Variants of an antibody Fv against a Bacillus CoA-binding domain-containing protein

Our starting design was an antibody Fv that sat against a CoA-binding domain-containing protein from Bacillus, engaging it with loops from both VH and VL. The structures and binding effects here are all model predictions, and experiments might show otherwise. Numbering runs sequentially along each chain.

The target, possibly one domain of the protein: MELLILKGCSRQRTRTFIVGTNTRHARELWQDLKKRFPQYKYPQFVSMNPAKLDGVNPSETVLILLPGYSRNPIINCYEFQWLKENAIEVIHINEEEIK

The starting design: VH: QVQLVESGGGVVQPGRSLRLSCAASGFTLSNNYMHWVRQAPGKGLEWVAVILPFGDNTYSVDSVKGRFTISRDNSKNTLFLQMNSLRAEDTAVYYCAKTYYDDETDETTTVWGQGTTVTVSS VL: QSVLTQPPSVSAAPGQKVTISCSGSSSNIYVSLVSWYQQLPGTAPKLLIYDNDYRQSGIPDRFSGSKSGTSTTLGITGLQTGDEADYYCGTRDSSSDISVFGGGTKLTVL

Modelled complex:
Amino acid sequence: MELLILKGCSRQRTRTFIVGTNTRHARELWQDLKKRFPQYKYPQFVSMNPAKLDGVNPSETVLILLPGYSRNPIINCYEFQWLKENAIEVIHINEEEIK
Amino acid sequence: QVQLVESGGGVVQPGRSLRLSCAASGFTLSNNYMHWVRQAPGKGLEWVAVILPFGDNTYSVDSVKGRFTISRDNSKNTLFLQMNSLRAEDTAVYYCAKTYYDDETDETTTVWGQGTTVTVSS
Amino acid sequence: QSVLTQPPSVSAAPGQKVTISCSGSSSNIYVSLVSWYQQLPGTAPKLLIYDNDYRQSGIPDRFSGSKSGTSTTLGITGLQTGDEADYYCGTRDSSSDISVFGGGTKLTVL
């Protein structure tokens, strides 16, 4: 007997990680973007501290890269590089998209 | 106390090279954004280059790409700017600066050195 | 050429207030964090304002920053003769991935 409800459809959460220059920059830009991306309801803002990425599962992760994320020191960390290579989706936001 | 001291400036002919140094004390250089900023006589500030914390990721202004290289030696807590193929328009006071971002408080602090003068003339 | 435009000079009397504008574009001021710097004559620059409108520790609250769209403004109230300096805005330009300064504004306190 197979359940008709897929586990992902019932309550699976995709984790959304927002990367800007720092967490403050990401929060500010996300205020302009969130109305256009209502599917990403529970964003986390990525700091330069790689320890805060410990235990993150890329197969459950959407990664959103804002203009200026290249200046976030997290880009030099293996934890971020692994996440970027293996996330469900990596979305690059151009400055034209933030209006 | 946090301190940055630039050295290595001087008078050189066009086409020659100089290496600027910025000795850091009172903080760990590799944990900070480290910048070079220059100011030509009577002119405004021009950002030249940055090296990011935790690695050797660098960015520089187009006018110096291929000629200038920002680097650091963490064992000596020292920042460098290698300047090759110098031109008259590179004449300036060169400042090093550090920017520390505290990711727990979101506070930013910036400290500047006093500058070292580079004069490129025949 | 600076991609950020500032007035070359402004002036006001002691005790008055002044604003210094900095105009950019959607590729820099709009999408990036802005900083403001003071350079007293013959000295290295000093950070006043970071992240658009936060004062660095030790900067008096008569200095303020704001950002609207592609423009940013430094406000200085209660002008003192010691405020006579050059003032620069700075930010990242996303199209070129470099940091840029404005051309600078000379404040004269008369």

On one side of the interface, CDR-H3, CDR-L1 and CDR-L2 gathered around the target helix carrying T23, R24 and H25. On the other, CDR-H1, CDR-H2 and CDR-L3 surrounded the target stretch from S70 to N76, converging on R71. CDR-L1 also reached the target's C-terminal tail. Each trial was compared with the best design up to that point, the parent sequence.

The first trial was VL S95L + VL D97E, and our calculations indicated that it strongly disfavored complex formation. VL D97 had hydrogen-bonded to target S70 and R71 and formed a salt bridge with the latter, while VL S95 only grazed target E95. The variant could not be placed reliably. A longer acid may have upset that network, but this trial alone could not separate the mutations.

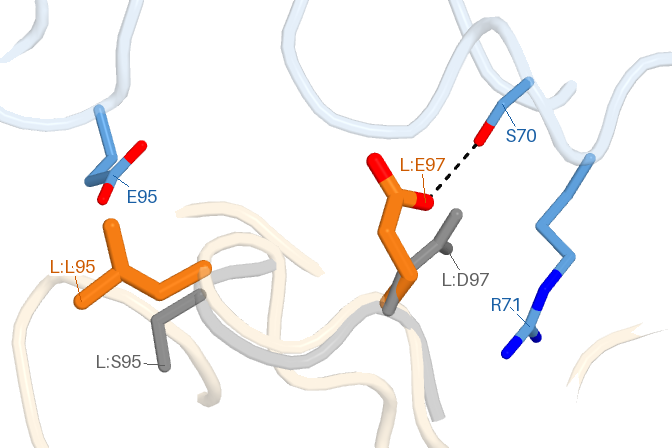
VL S95L + VL D97E near target S70, R71 and E95, with old side chains in gray, new ones in orange and target residues in blue. Only one of the repeated predictions is pictured each time, with dashes for its possible hydrogen bonds; the discussion ignores those that don't recur across predictions.

In the VH Y59S variant, predicted recognition of the target was about equal to that of the parent sequence, which was kept. The tyrosine had rested against target S70 and R71 and hydrogen-bonded to the S70 backbone. Serine hardly reached R71, but VH Y33 now leaned on that arginine, perhaps compensating.

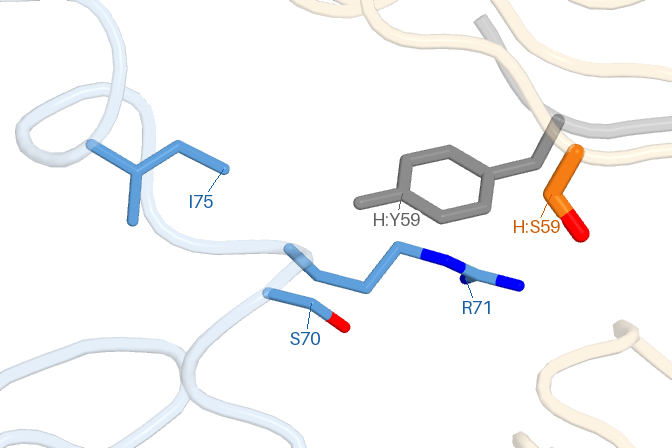
VH Y59S beside target S70, R71 and I75.

For VH F54Y, modelled binding probably persisted unchanged. Phenylalanine had touched target M48 and P73, whereas tyrosine kept only M48. The added hydroxyl found no hydrogen-bonding partner on the target, and the mutation was left behind.

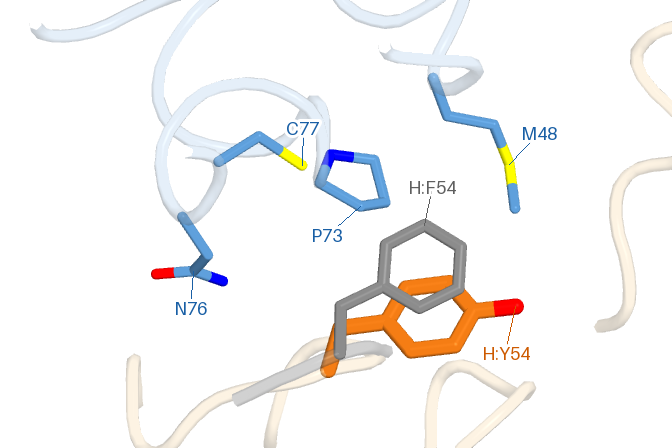
VH F54Y with target M48, P73, N76 and C77.

Next came VH L52V + VL D51E, which the calculations marked as far less favorable to complex formation. VH L52 had nestled against target R71 and I75, and VL D51 had formed a salt bridge with target R24. No dependable arrangement emerged for the variant. Both mutations preserved chemical character while changing reach, so fit may have mattered at either site.

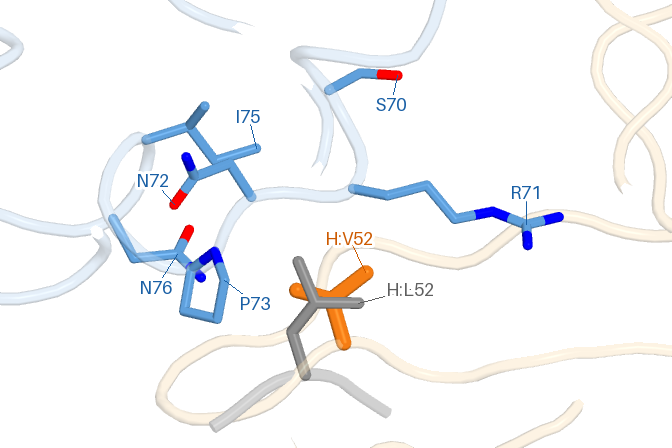
VH L52V and the target stretch from S70 to N76.

With VH Y33F + VL S32N, predicted recognition was far poorer than in the parent sequence. VH Y33 had lain against target P73 and hydrogen-bonded to the R71 backbone, while VL S32 merely brushed target H25. Loss of the tyrosine hydroxyl was a plausible cause, although the new contacts were uncertain and the asparagine could have contributed.

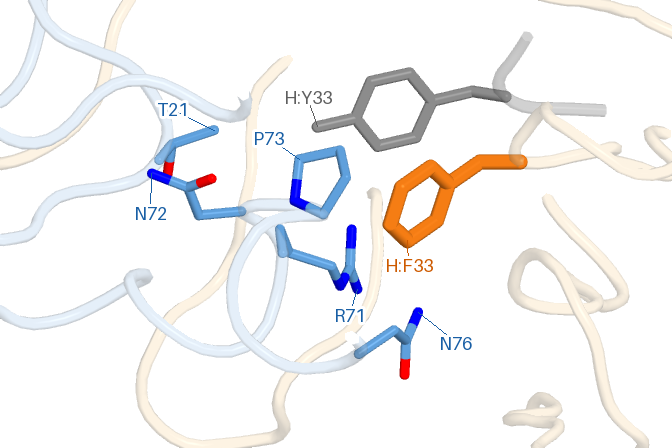
VH Y33F, overlaid on the earlier design's pose, near target R71, N72 and P73.

For VL L33V, computed binding deteriorated sharply. Leucine had pressed against target H25, and with valine the model found no convincing complex. Valine is shorter and branches closer to the backbone, so it may have failed to reach the histidine. The starting design remained the parent sequence.

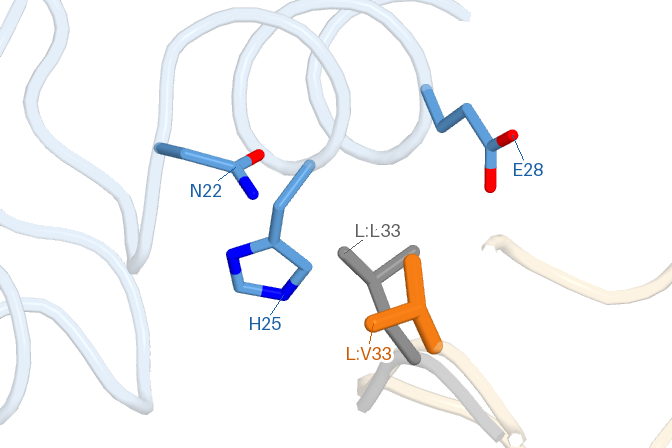
VL L33V, overlaid on the earlier design's pose, with target N22, H25 and E28.

VH D106E, our calculations indicated, favored complex formation. The aspartate had hydrogen-bonded to target T23 and held R24 through packing and a backbone hydrogen bond. Glutamate kept all of this and added salt bridges to target R24 and R27, while VH D103 gained a hydrogen bond to the backbone of target M48. The extra methylene apparently brought the charge within reach of the arginines. This variant became the parent sequence.

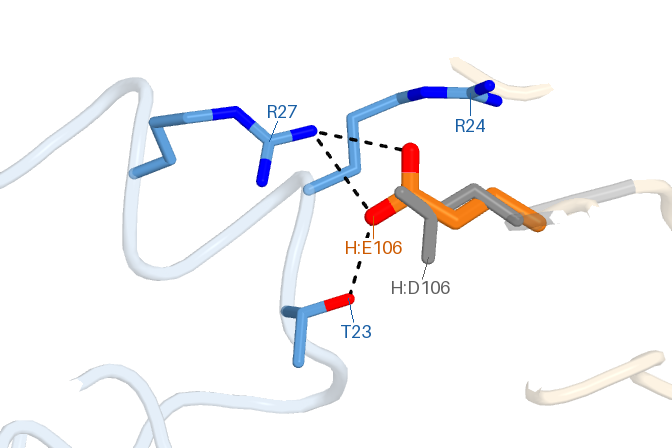
VH D106E facing target T23, R24 and R27.

In the VH L52A variant, recognition was predicted to be far poorer. Alanine removed most of the side chain that had met target R71 and I75, and no trustworthy pose remained. This single mutation suggested that the site needed leucine's bulk, which could also account for the earlier result with valine.

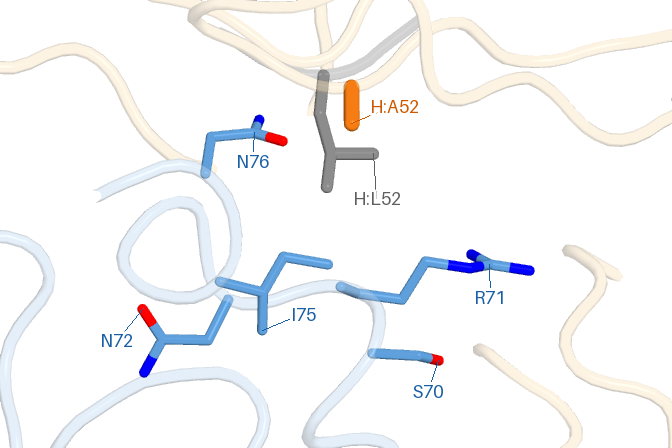
VH L52A, overlaid on the earlier design's pose, near target S70, R71 and I75.

For VL S95L alone, predicted binding stayed about the same, and the mutation was not kept. Leucine settled against target E95, which serine had scarcely touched, without evident benefit. That pointed toward VL D97E as the trouble in the first trial, although the parent sequence had since changed.

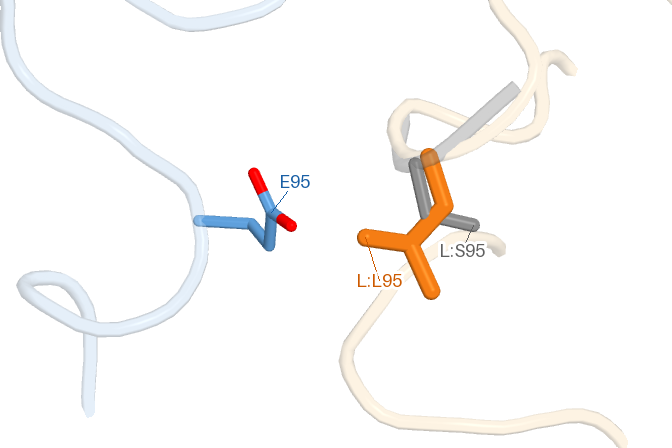
VL S95L next to target E95.

At the neighboring position, VL S94T was calculated to disfavor complex formation. Serine had contacted target E95, and threonine added a hydrogen bond to it and a contact with target P67. Elsewhere, however, VH D103 lost its bond to the target M48 backbone, and VL R92 drew away from target G68. The added methyl group may have shifted the interface at a cost greater than the local gain.

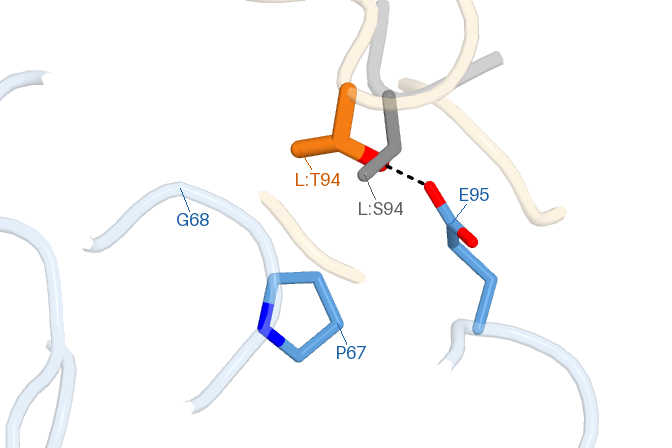
VL S94T with target P67, G68 and E95.

In the VL R92L variant, predicted recognition improved over the parent sequence. The binder's arginine had lain against target G68 and R71, putting positive charge beside positive charge. Leucine kept the R71 contact and presumably relieved the repulsion. Nearby, VL S94 shifted from target E95 to P67, and the VL S95 backbone gained a hydrogen bond to target E95. The mutation was carried forward.

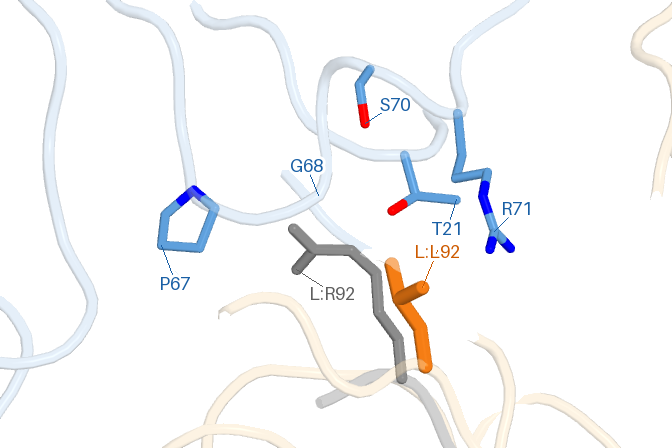
VL R92L among target P67, G68, S70 and R71.

For VH P53A + VL S99D, modelled binding probably held steady. Alanine preserved proline's contact with target P73 and made a backbone hydrogen bond to N76, while aspartate replaced serine's hydrogen bond to target R71 with a salt bridge. These contacts did not explain the lack of gain, and neither mutation was retained.

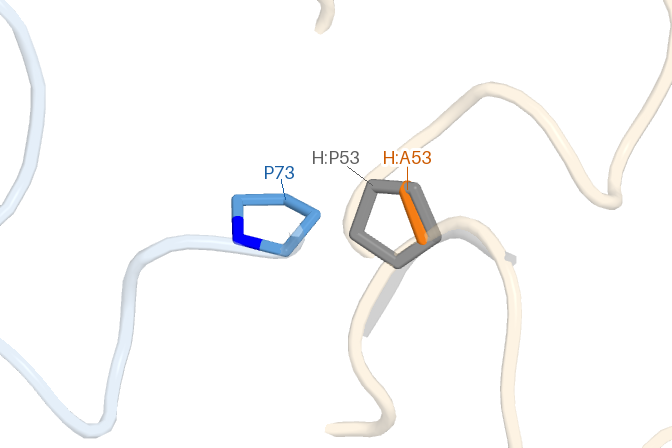
VH P53A beside target P73.

We then came to VL Y30R + VL D97N, which by our calculations favored complex formation. Tyrosine had rested on target I98 and K99; arginine stayed against K99 and hydrogen-bonded to the I98 backbone. Asparagine gave up the salt bridge to target R71 but still hydrogen-bonded to S70 and R71, suggesting that length mattered more than charge there. Neither mutation could be credited alone, and both entered the parent sequence.

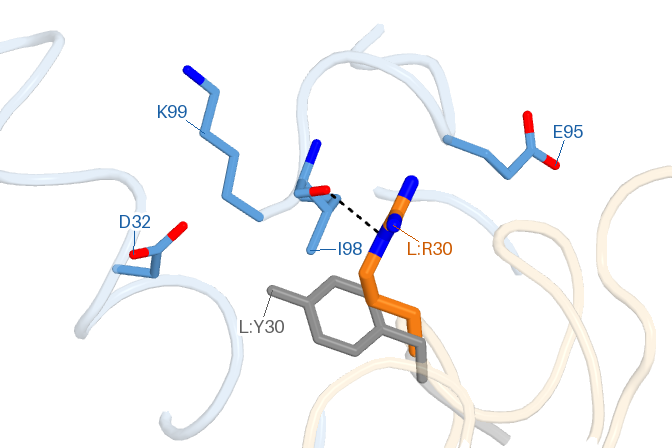
VL Y30R with target D32, E95, I98 and K99.

With VH P53F + VL S95Y, predicted recognition roughly matched the parent sequence, which stayed in place. Phenylalanine touched target P73, as proline had, and added a backbone hydrogen bond to N76, while VH F54 moved from target M48 to C77. Tyrosine simply kept the bond to target E95, which came from the binder's backbone and so needed no particular side chain.

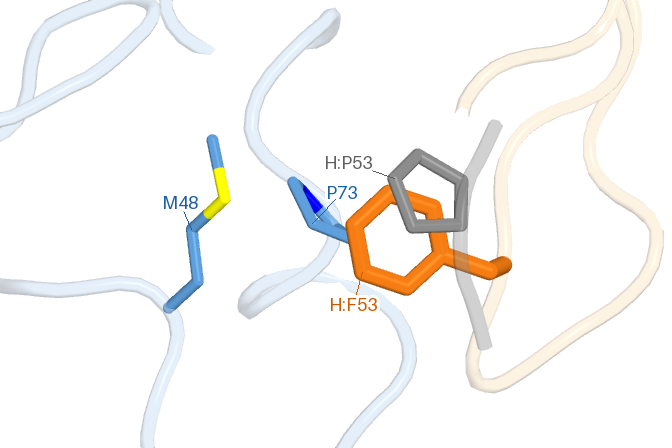
VH P53F near target M48 and P73.

For VL L33F, binding was expected to persist essentially unchanged, and leucine was retained. The ring covered target R24 and E28 as well as the original H25, while VH D103 lost contact with target S47. Taken with the valine result, this suggested that the position needed at least leucine's reach, with little reward for more.

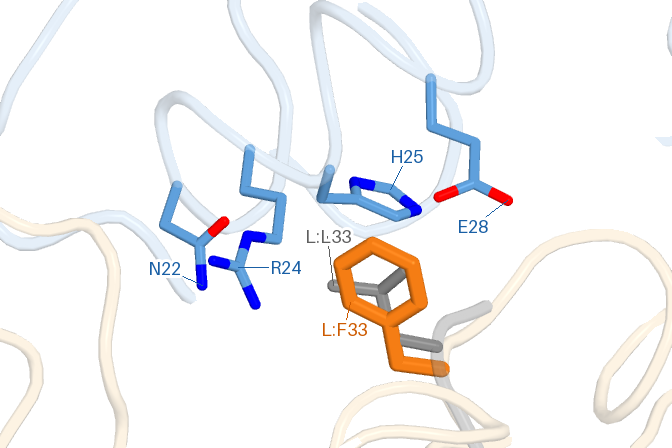
VL L33F against target N22, R24, H25 and E28.

VH Y33D + VL R30I strongly disfavored complex formation in our calculations. Aspartate traded tyrosine's hydrogen bond to the target R71 backbone for a salt bridge, and VL N97 lost hydrogen bonds to target S70 and R71. Isoleucine touched target I98 but gave up arginine's bond to that backbone and its contact with K99. Either mutation could have been responsible, and the new salt bridge did not offset the losses.

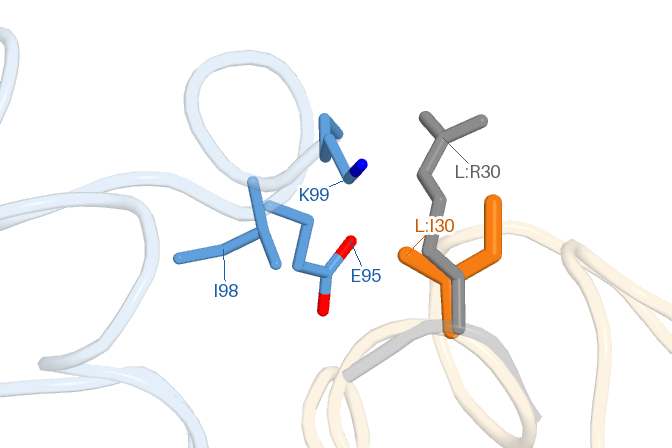
VL R30I with target E95, I98 and K99.

The best design overall therefore carried VH D106E + VL Y30R + VL R92L + VL D97N. It was predicted to bind far better than the start, with a confidently modelled interface.

Its sequence: VH: QVQLVESGGGVVQPGRSLRLSCAASGFTLSNNYMHWVRQAPGKGLEWVAVILPFGDNTYSVDSVKGRFTISRDNSKNTLFLQMNSLRAEDTAVYYCAKTYYDDETEETTTVWGQGTTVTVSS VL: QSVLTQPPSVSAAPGQKVTISCSGSSSNIRVSLVSWYQQLPGTAPKLLIYDNDYRQSGIPDRFSGSKSGTSTTLGITGLQTGDEADYYCGTLDSSSNISVFGGGTKLTVL

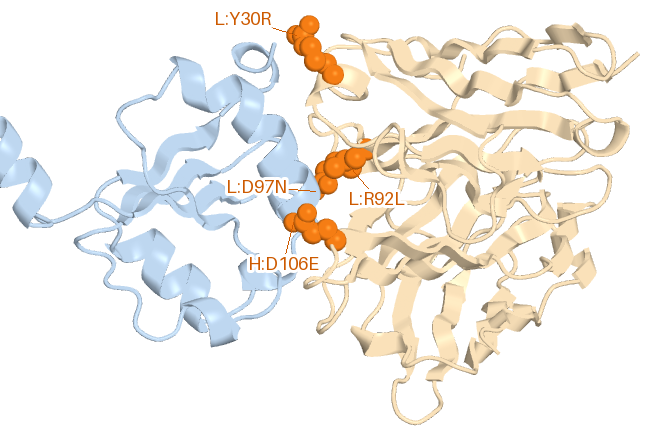
The whole final complex, with the target in pale blue, the binder in pale orange and the side chains that differ from the start as orange spheres.

So what did this target want from a binder? At the helix bearing target R24 and R27, the predictions favored an acid long enough to reach both, VH E106, together with a hydrophobic side chain at least as large as leucine at VL 33, against target H25. Around target R71, they favored neutral packing and hydrogen bonding: leucines at VH 52 and VL 92, tyrosine at VH 33 and a short polar residue at VL 97. At the target's tail they favored arginine at VL 30, though the evidence at these last three positions came only from paired mutations.

VH 53, VH 54, VH 59, VL 95 and VL 99 tolerated the replacements tried. The predictions argued against shortening the leucines at VH 52 and VL 33, placing positive charge at VL 92, putting threonine at VL 94 and, less certainly, lengthening VL 97 or replacing VH Y33. Neither variant that added an acid beside target R71 was predicted to bind better, so shape seemed to count for more there than opposite charge.